The target is a bacterial bacteriocin.

Target sequence: MTDTFEKTYTDWSIDVGEYKYEGITLNEVEQNLYAIEDQEQDFVVISPSKAISIDNKLYNFVQVCSDQDTDLLHIEISVTNDGEQGAIIYGKNELGPQEVLQIIEDFIAHHKVPTLADWEIVLDLRPKMESYVKDSEND

Starting binder sequence: SLLDLKAELEVTLEEMKVLAKNSGHLDEMDQVQLPAMIEAAEVLIEEVPYAEKDPEFGRQVSRAIGSIFRMHRRLKHQ

Predicted complex (target, then binder):
């Protein structure tokens, strides 16, 4: 048994919509992931009290919900690049609970994130250049 | 359904606009983020009719809407 699974992370929160609490364990994260997979829970948001800096990028939260097309999970990671304001939300589909748990354990316990290059951009919330912003206005 | 998500997003959009008028309690990053979330929500609402006709786009729009709901809830707990 590793100390990372029984440790209480006092600077981290779980938010399930109806309530939020601080001081979390990886066992609790795992329980939330299985509840989502079993469709007993809609989602979970896992956040540090302060964004985690890794290689000059800020990571604000991880969130998990059911994958739309499978019985598996969808995970999202919020990233703010150095010198930019506004986050990009990266997402990945078709993950099992243990794969998601490993990503979250690495994030909480080791301040590590996976390579996001092949992840979907779910939302790009960076401020648009004034007067000629095109992404949203052309719809 | 996408129509149910759109209706809920319309409510969330109005709540975000209200929050934006009283956003001094939010940290600086979130004060910047909130206007972008409002713009994204407005675009997503307009995209729902097209998303209903294209299952792949519908899934993308649904994921984006869900992400906004969770982000908005995080701001409210601040």
């Amino acid at each position: 048994m590793t100390d990372t699974f029984e440790k209480t992370y006092t600077d981290w929160s779980i938010d399930v919509g109806e309530y939020k609490y601080e001081g979390i364990t990886l066992n609790e994260v795992e329980q939330n992931l299985y509840a989502i997979e079993d469709q007993e829970q809609d989602f979970v948001v896992i956040s540090p009290s302060k964004a985690i800096s890794i290689d000059n990028k800020l990571y604000n939260f991880v969130q998990v919900c059911s994958d739309q097309d499978t019985d598996l999970l969808h995970i999202e990671i919020s990233v703010t690049n150095d010198g930019e304001q506004g986050a990009i939300i990266y997402g990945k589909n078709e993950l099992g609970p243990q794969e998601v748990l490993q990503i979250i354990e690495d994030f909480i316990a080791h301040h590590k994130v996976p390579t996001l290059a092949d992840w979907e951009i779910v939302l790009d919330l960076r401020p648009k250049m004034e007067s000629y912003v095109k992404d949203s206005e052309n719809d | 359904s996408l129509l149910d998500l759109k209706a809920e997003l319309e409510v969330t959009l109005e709540e975000m606009k209200v929050l934006a008028k009283n956003s001094g309690h939010l940290d600086e990053m979130d004060q910047v983020q909130l206007p972008a979330m409002i713009e994204a929500a407005e675009v997503l609402i307009e995209e729902v009719p097209y998303a209903e006709k294209d299952p792949e786009f519908g899934r993308q729009v649904s994921r984006a809407i869900g992400s906004i709901f969770r982000m908005h809830r995080r701001l409210k707990h601040q």

All structures and binding effects described here are computed predictions, and none has been measured.

## Mutant 1: position 63

Q: With R to N at position 63, on helix 3, is the binder stronger or weaker than the starting design, our baseline?

A: Neither; it is predicted to be about on par. N63 keeps the hydrogen bond to target Q68 but gives up the contact with target H74 and the salt bridge to target E120, so those appear dispensable. The baseline stays.

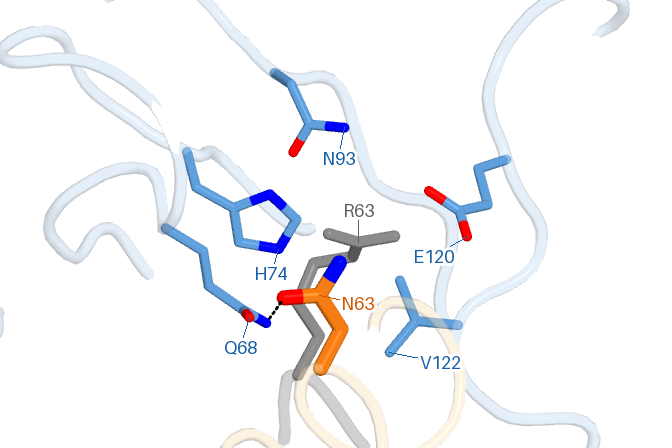
R to N at position 63, with the old side chain gray, the new one orange, and target Q68, H74 and E120 blue. These views use one predicted model apiece and draw its polar contacts as dashes; a bond that most other predictions lack is treated as absent in the text.

## Mutant 2: positions 59 and 70

Q: What verdict would you give R to W at position 59 plus R to K at position 70, both on helix 3?

A: Neutral; predicted binding is flat, and neither mutation is kept. W59 still lies against target Q68 and D69, with a hydrogen bond replacing the salt bridge to D69. K70, positive like arginine, preserves the salt bridge to target E76 and the contacts with target F43 and Q63.

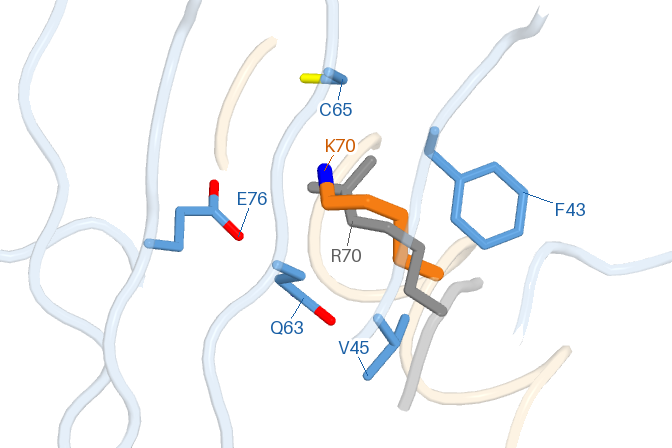
R to K at position 70, beside target F43, Q63 and E76.

## Mutant 3: position 59

Q: Claim: R to L at position 59 makes a better binder than the baseline. Agree or disagree?

A: Disagree; it is modelled as about equal and is set aside. Leucine touches target D69 but cannot pair with its charge. New contacts elsewhere, including a salt bridge from binder R63 to target D67, may compensate.

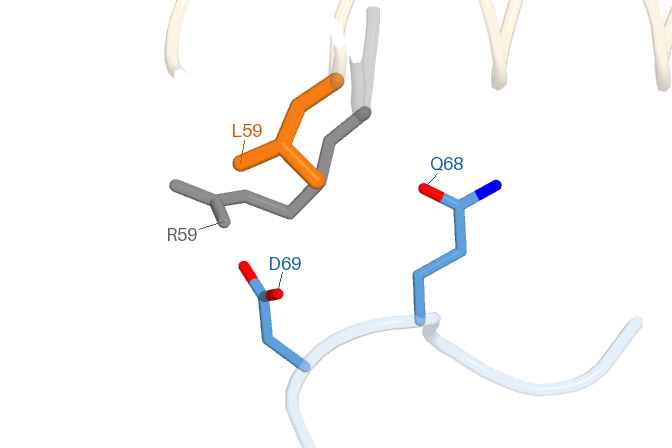
R to L at position 59, near target Q68 and D69.

## Mutant 4: positions 64 and 77

Q: Is A to I at position 64, together with H to R at position 77, harmful or helpful to the complex?

A: Harmful, by a large predicted margin, so both are dropped. On helix 3, I64 reaches target V122 as well as L123, while R77 turns a hydrogen bond with target D15 into a salt bridge. These contacts do not explain the loss. Extra bulk might disturb how the helix sits, but neither mutation can be singled out.

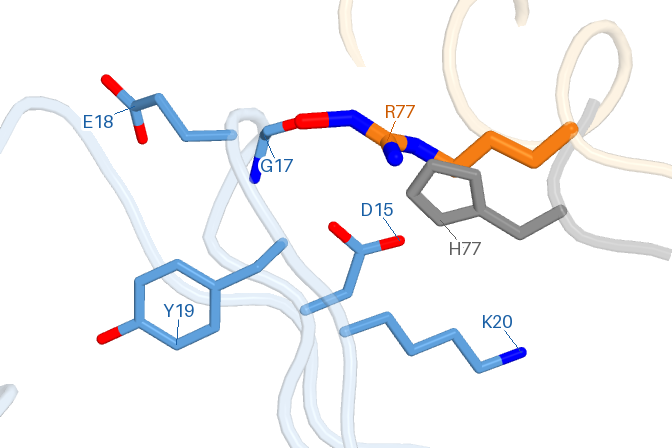
H to R at position 77, with target D15, G17 and K20.

## Mutant 5: position 70

Q: Does R to N at position 70 weaken binding?

A: Yes, it is predicted to, and R70 stays. Short, neutral asparagine still meets target F43 and Q63 but loses the salt bridge to target E76. Binder Q33 also lets go of target A87 and L125. Since lysine is tolerated in mutant 2, positive charge probably matters here.

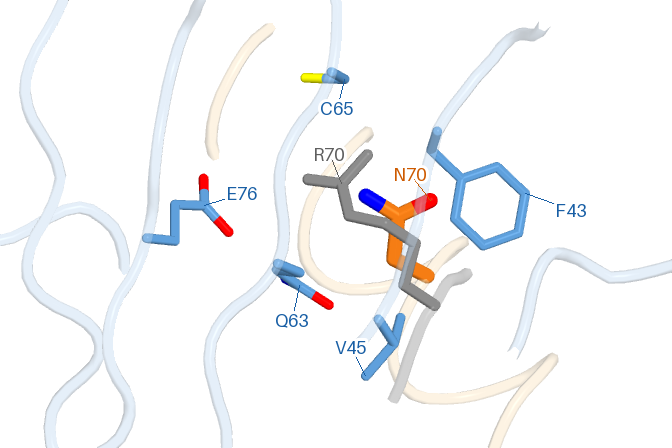
R to N at position 70, among target F43, Q63 and E76.

## Mutant 6: positions 43 and 62

Q: Should V to D at position 43 with S to T at position 62 be considered a gain-of-binding mutant?

A: Yes, it gains predicted binding and becomes the baseline. On helix 2, V43 has no lasting target contact, whereas D43 forms a salt bridge with target K128. On helix 3, S62 only grazes target Q68, while threonine, a methyl group larger, rests against it. Either mutation, or both, could be responsible.

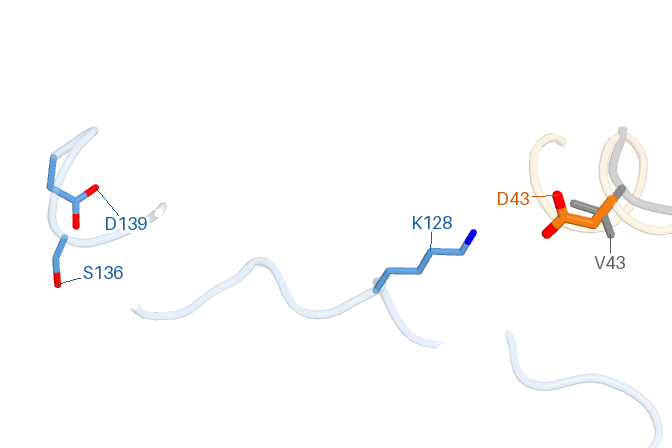
V to D at position 43, with target K128, S136 and D139.

## Mutant 7: position 73

Q: Is the mutant with R to L at position 73 a stronger or weaker binder than this baseline?

A: Stronger, by prediction, and L73 is carried forward. Arginine at this helix 3 site touches target F43; leucine touches both F43 and G17. A nonpolar side chain plausibly suits that aromatic patch better. Nearby, binder R74 gains contact with target F61, and binder H77 trades its contacts with target G17 and Y19 for a backbone hydrogen bond to K20.

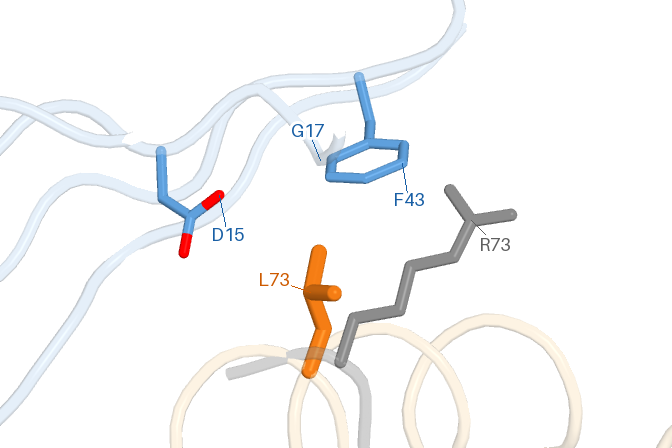
R to L at position 73, beside target D15, G17 and F43.

## Mutant 8: positions 29 and 36

Q: How would you judge M to W at position 29 plus A to I at position 36, both on helix 2?

A: Unfavourable; computed binding goes down, and neither is kept. Flexible M29 lies against target A51, L58 and N60. The rigid tryptophan keeps N60 but leaves the others, touching target A87 and hydrogen bonding to T80. I36 meets target L125 just as alanine does. Either larger side chain may fit poorly.

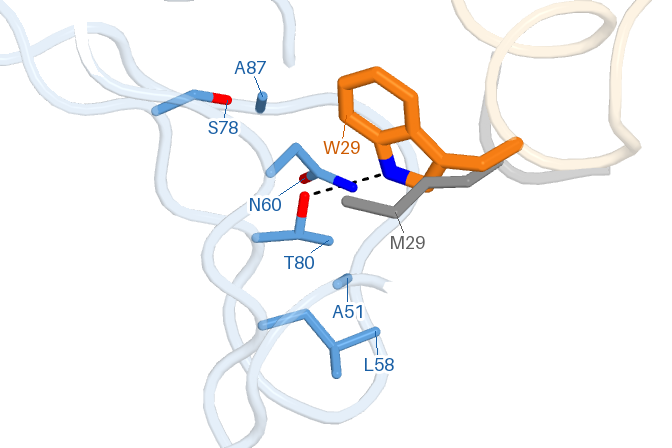
M to W at position 29, with target A51, L58, N60, T80 and A87.

## Mutant 9: positions 39 and 74

Q: Claim: E to Y at position 39 with R to F at position 74 improves on the baseline. Agree or disagree?

A: Disagree; it is expected to bind worse, so the baseline holds. On helix 2, E39 brushes target K128, and Y39 finds no stable partner. On helix 3, F74 touches target S47 instead of V45 and F61, while binder M29 loses target A51 and L58. The lost nonpolar packing is a possible cause, whichever mutation drives it.

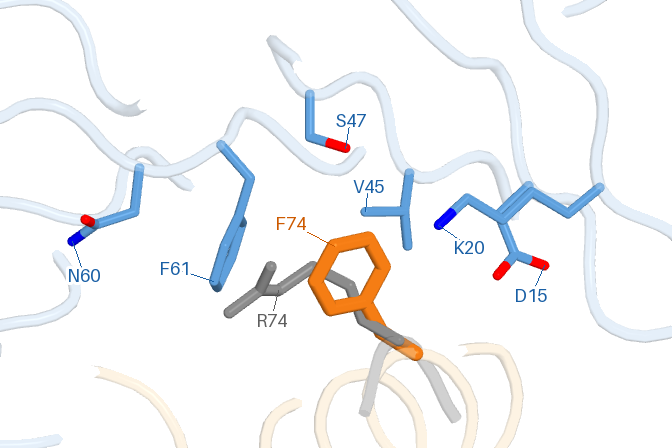
R to F at position 74, near target V45, S47 and F61.

## Mutant 10: position 70

Q: On the present baseline, is R to N at position 70 harmful or helpful?

A: Harmful in the prediction, as before, and R70 remains. Asparagine touches target V45 and hydrogen bonds to Q63, but gives up target F43, C65 and the salt bridge with E76. A neutral hydrogen bond apparently cannot replace arginine's reach and charge.

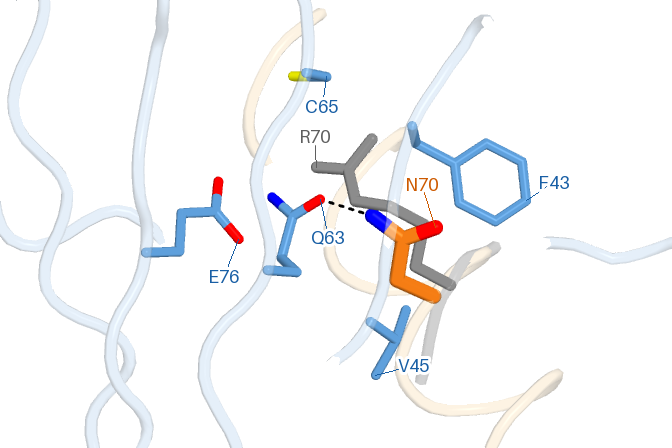
R to N at position 70, with target F43, V45, Q63, C65 and E76.

## Mutant 11: position 59

Q: Does R to K at position 59 weaken binding?

A: No, modelled binding looks unaffected. Lysine shifts its packing from target Q68 to D69 and retains the salt bridge with D69, as befits a swap that conserves charge. The baseline keeps R59.

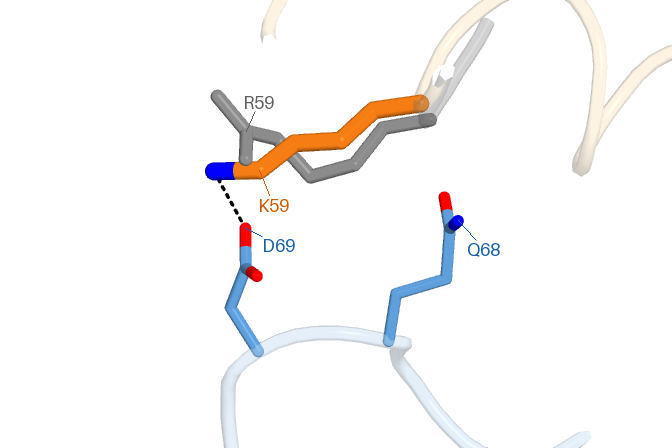
R to K at position 59, beside target Q68 and D69.

## Mutant 12: position 33

Q: Should Q to D at position 33, on helix 2, count as a gain-of-binding mutation?

A: Yes, predicted binding rises, and D33 joins the baseline. Like glutamine, it hydrogen bonds to the backbone of target A87 and touches target L125. The differences lie elsewhere: binder D30 gains a hydrogen bond to target N60, binder M37 replaces M71 against target L125, and binder L73 leaves target G17. The shorter side chain may let helix 2 settle more snugly.

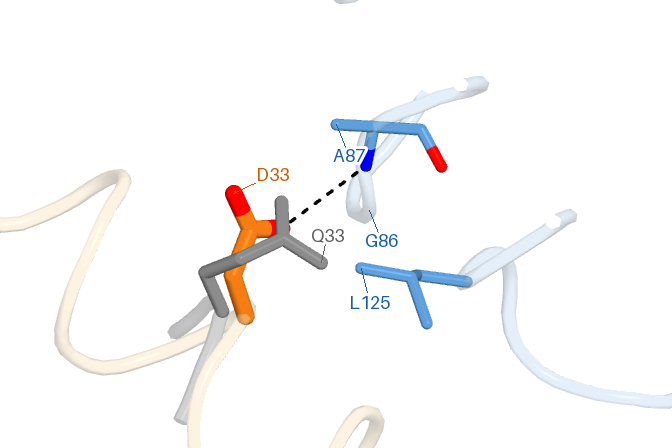
Q to D at position 33, with target G86, A87 and L125.

## Mutant 13: positions 59 and 63

Q: Do R to D at position 59 and R to I at position 63 together make a stronger or weaker binder?

A: Neither; the mutant is computed to be level with the baseline and is not adopted. D59 replaces a salt bridge with a like charge near target D69. I63 keeps target H74 and adds V122, but loses Q68 and E120. The contacts would suggest a penalty, so these charge pairs may contribute little, or the new packing may offset their loss.

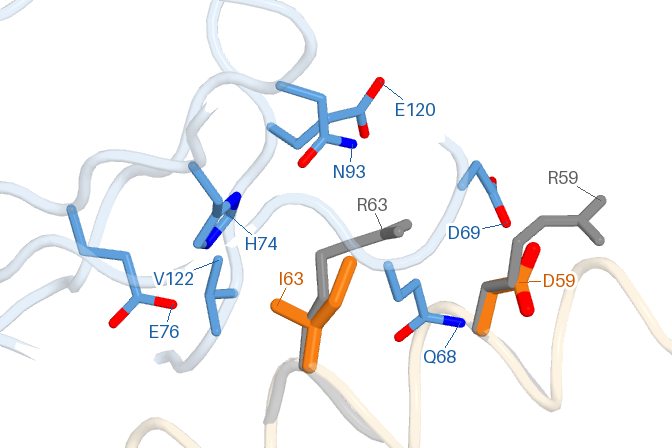
R to I at position 63 and R to D at position 59, with target Q68, D69, H74, E120 and V122.

## Mutant 14: positions 59 and 74

Q: What is your verdict on R to Q at position 59 plus R to Q at position 74?

A: Unfavourable; predicted binding falls, and both arginines stay. Q59 swaps the salt bridge with target D69 for a hydrogen bond and leaves target Q68. Q74 still touches target V45 and F61, but binder M29 loses target A51, L58 and N60. The tolerance of position 59 elsewhere points toward position 74, although that mutation is not tested alone.

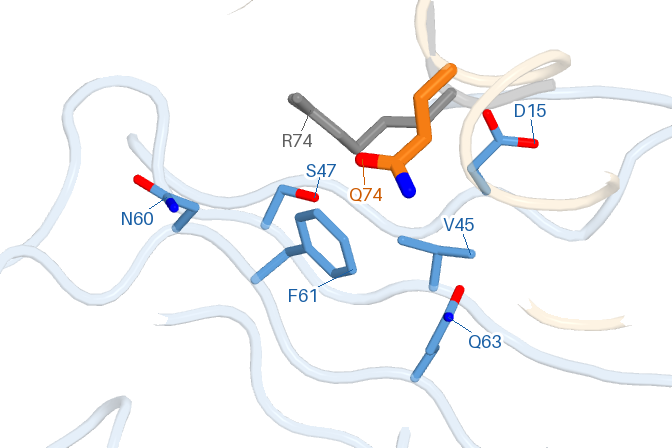
R to Q at position 74, near target V45, N60 and F61.

## Mutant 15: positions 43 and 63

Q: Claim: D to E at position 43 with R to I at position 63 beats the baseline. Agree or disagree?

A: Disagree; expected binding is about equal, and neither is retained. In this baseline D43 only skims target K128, while the longer glutamate forms a salt bridge with it. I63 again exchanges target Q68 and E120 for V122. The effects may cancel, or both may be small.

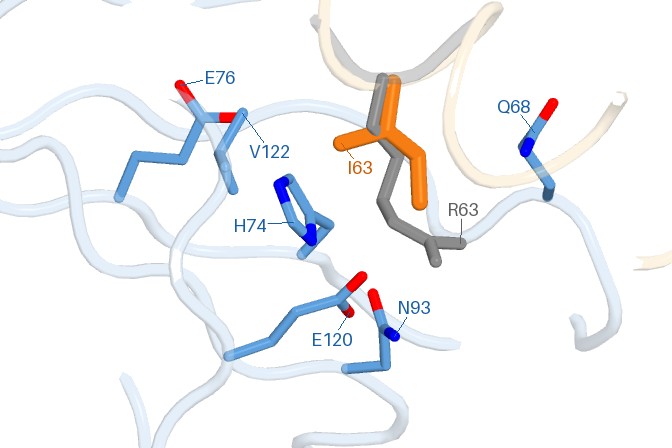
R to I at position 63, among target Q68, H74, E120 and V122.

## Mutant 16: position 33

Q: Is D to Y at position 33 harmful or helpful to the complex?

A: Harmful, with a large predicted loss, so D33 stays. Tyrosine lies against target G86 and A87 but loses the hydrogen bond to the A87 backbone and the contact with target L125. The hydrogen bonds from binder D30 to target N60 and from binder H77 to target K20 also disappear. The ring probably needs more room than this target loop allows.

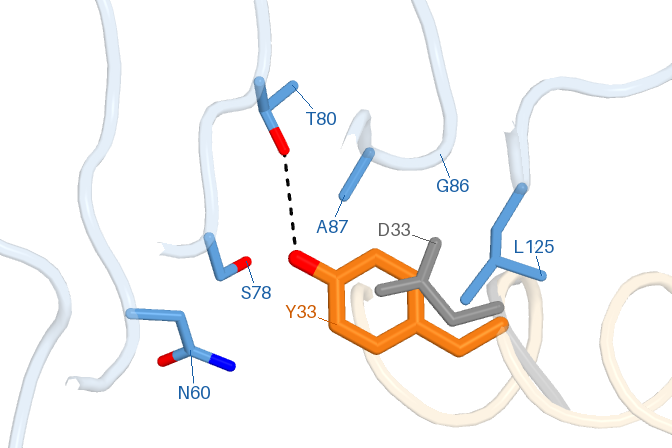
D to Y at position 33, with target N60, G86, A87 and L125.

## What the target wants

The best design is mutant 12, which is predicted to bind far better than the start. It carries Q to D at position 33, V to D at position 43, S to T at position 62 and R to L at position 73.

Final binder sequence: SLLDLKAELEVTLEEMKVLAKNSGHLDEMDQVDLPAMIEAAEDLIEEVPYAEKDPEFGRQVTRAIGSIFRMHLRLKHQ

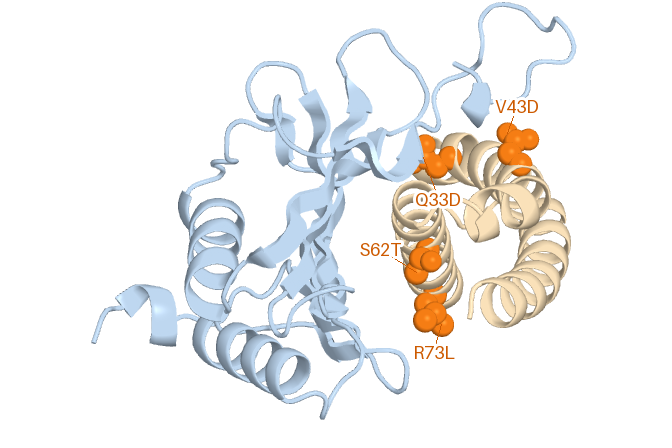
The final complex, with the target pale blue, the binder pale orange and the side chains that differ from the start as orange spheres.

On binder helix 3, the predictions favor a long, positive side chain at position 70 for target E76, nonpolar leucine at 73 against target F43, and probably arginine at 74 over target V45 and F61. Binder S67 hydrogen bonds to target Q63 and E76, while binder I68 and M71 cover target L123, F61 and I89, though no mutant tests these positions.

On helix 2, they favor a small hydrogen bond acceptor at position 33 for the backbone of target A87, and probably flexible methionine at 29. Binder D43 and T62 are favored as a pair, while positions 59 and 63 tolerate varied chemistry despite their salt bridges.

The predictions argue against an aromatic ring at binder position 33 and a short, neutral residue at 70. On the less certain evidence of paired mutations, they also discourage replacing R74 or adding bulk at 29 and 36, or at 64 and 77.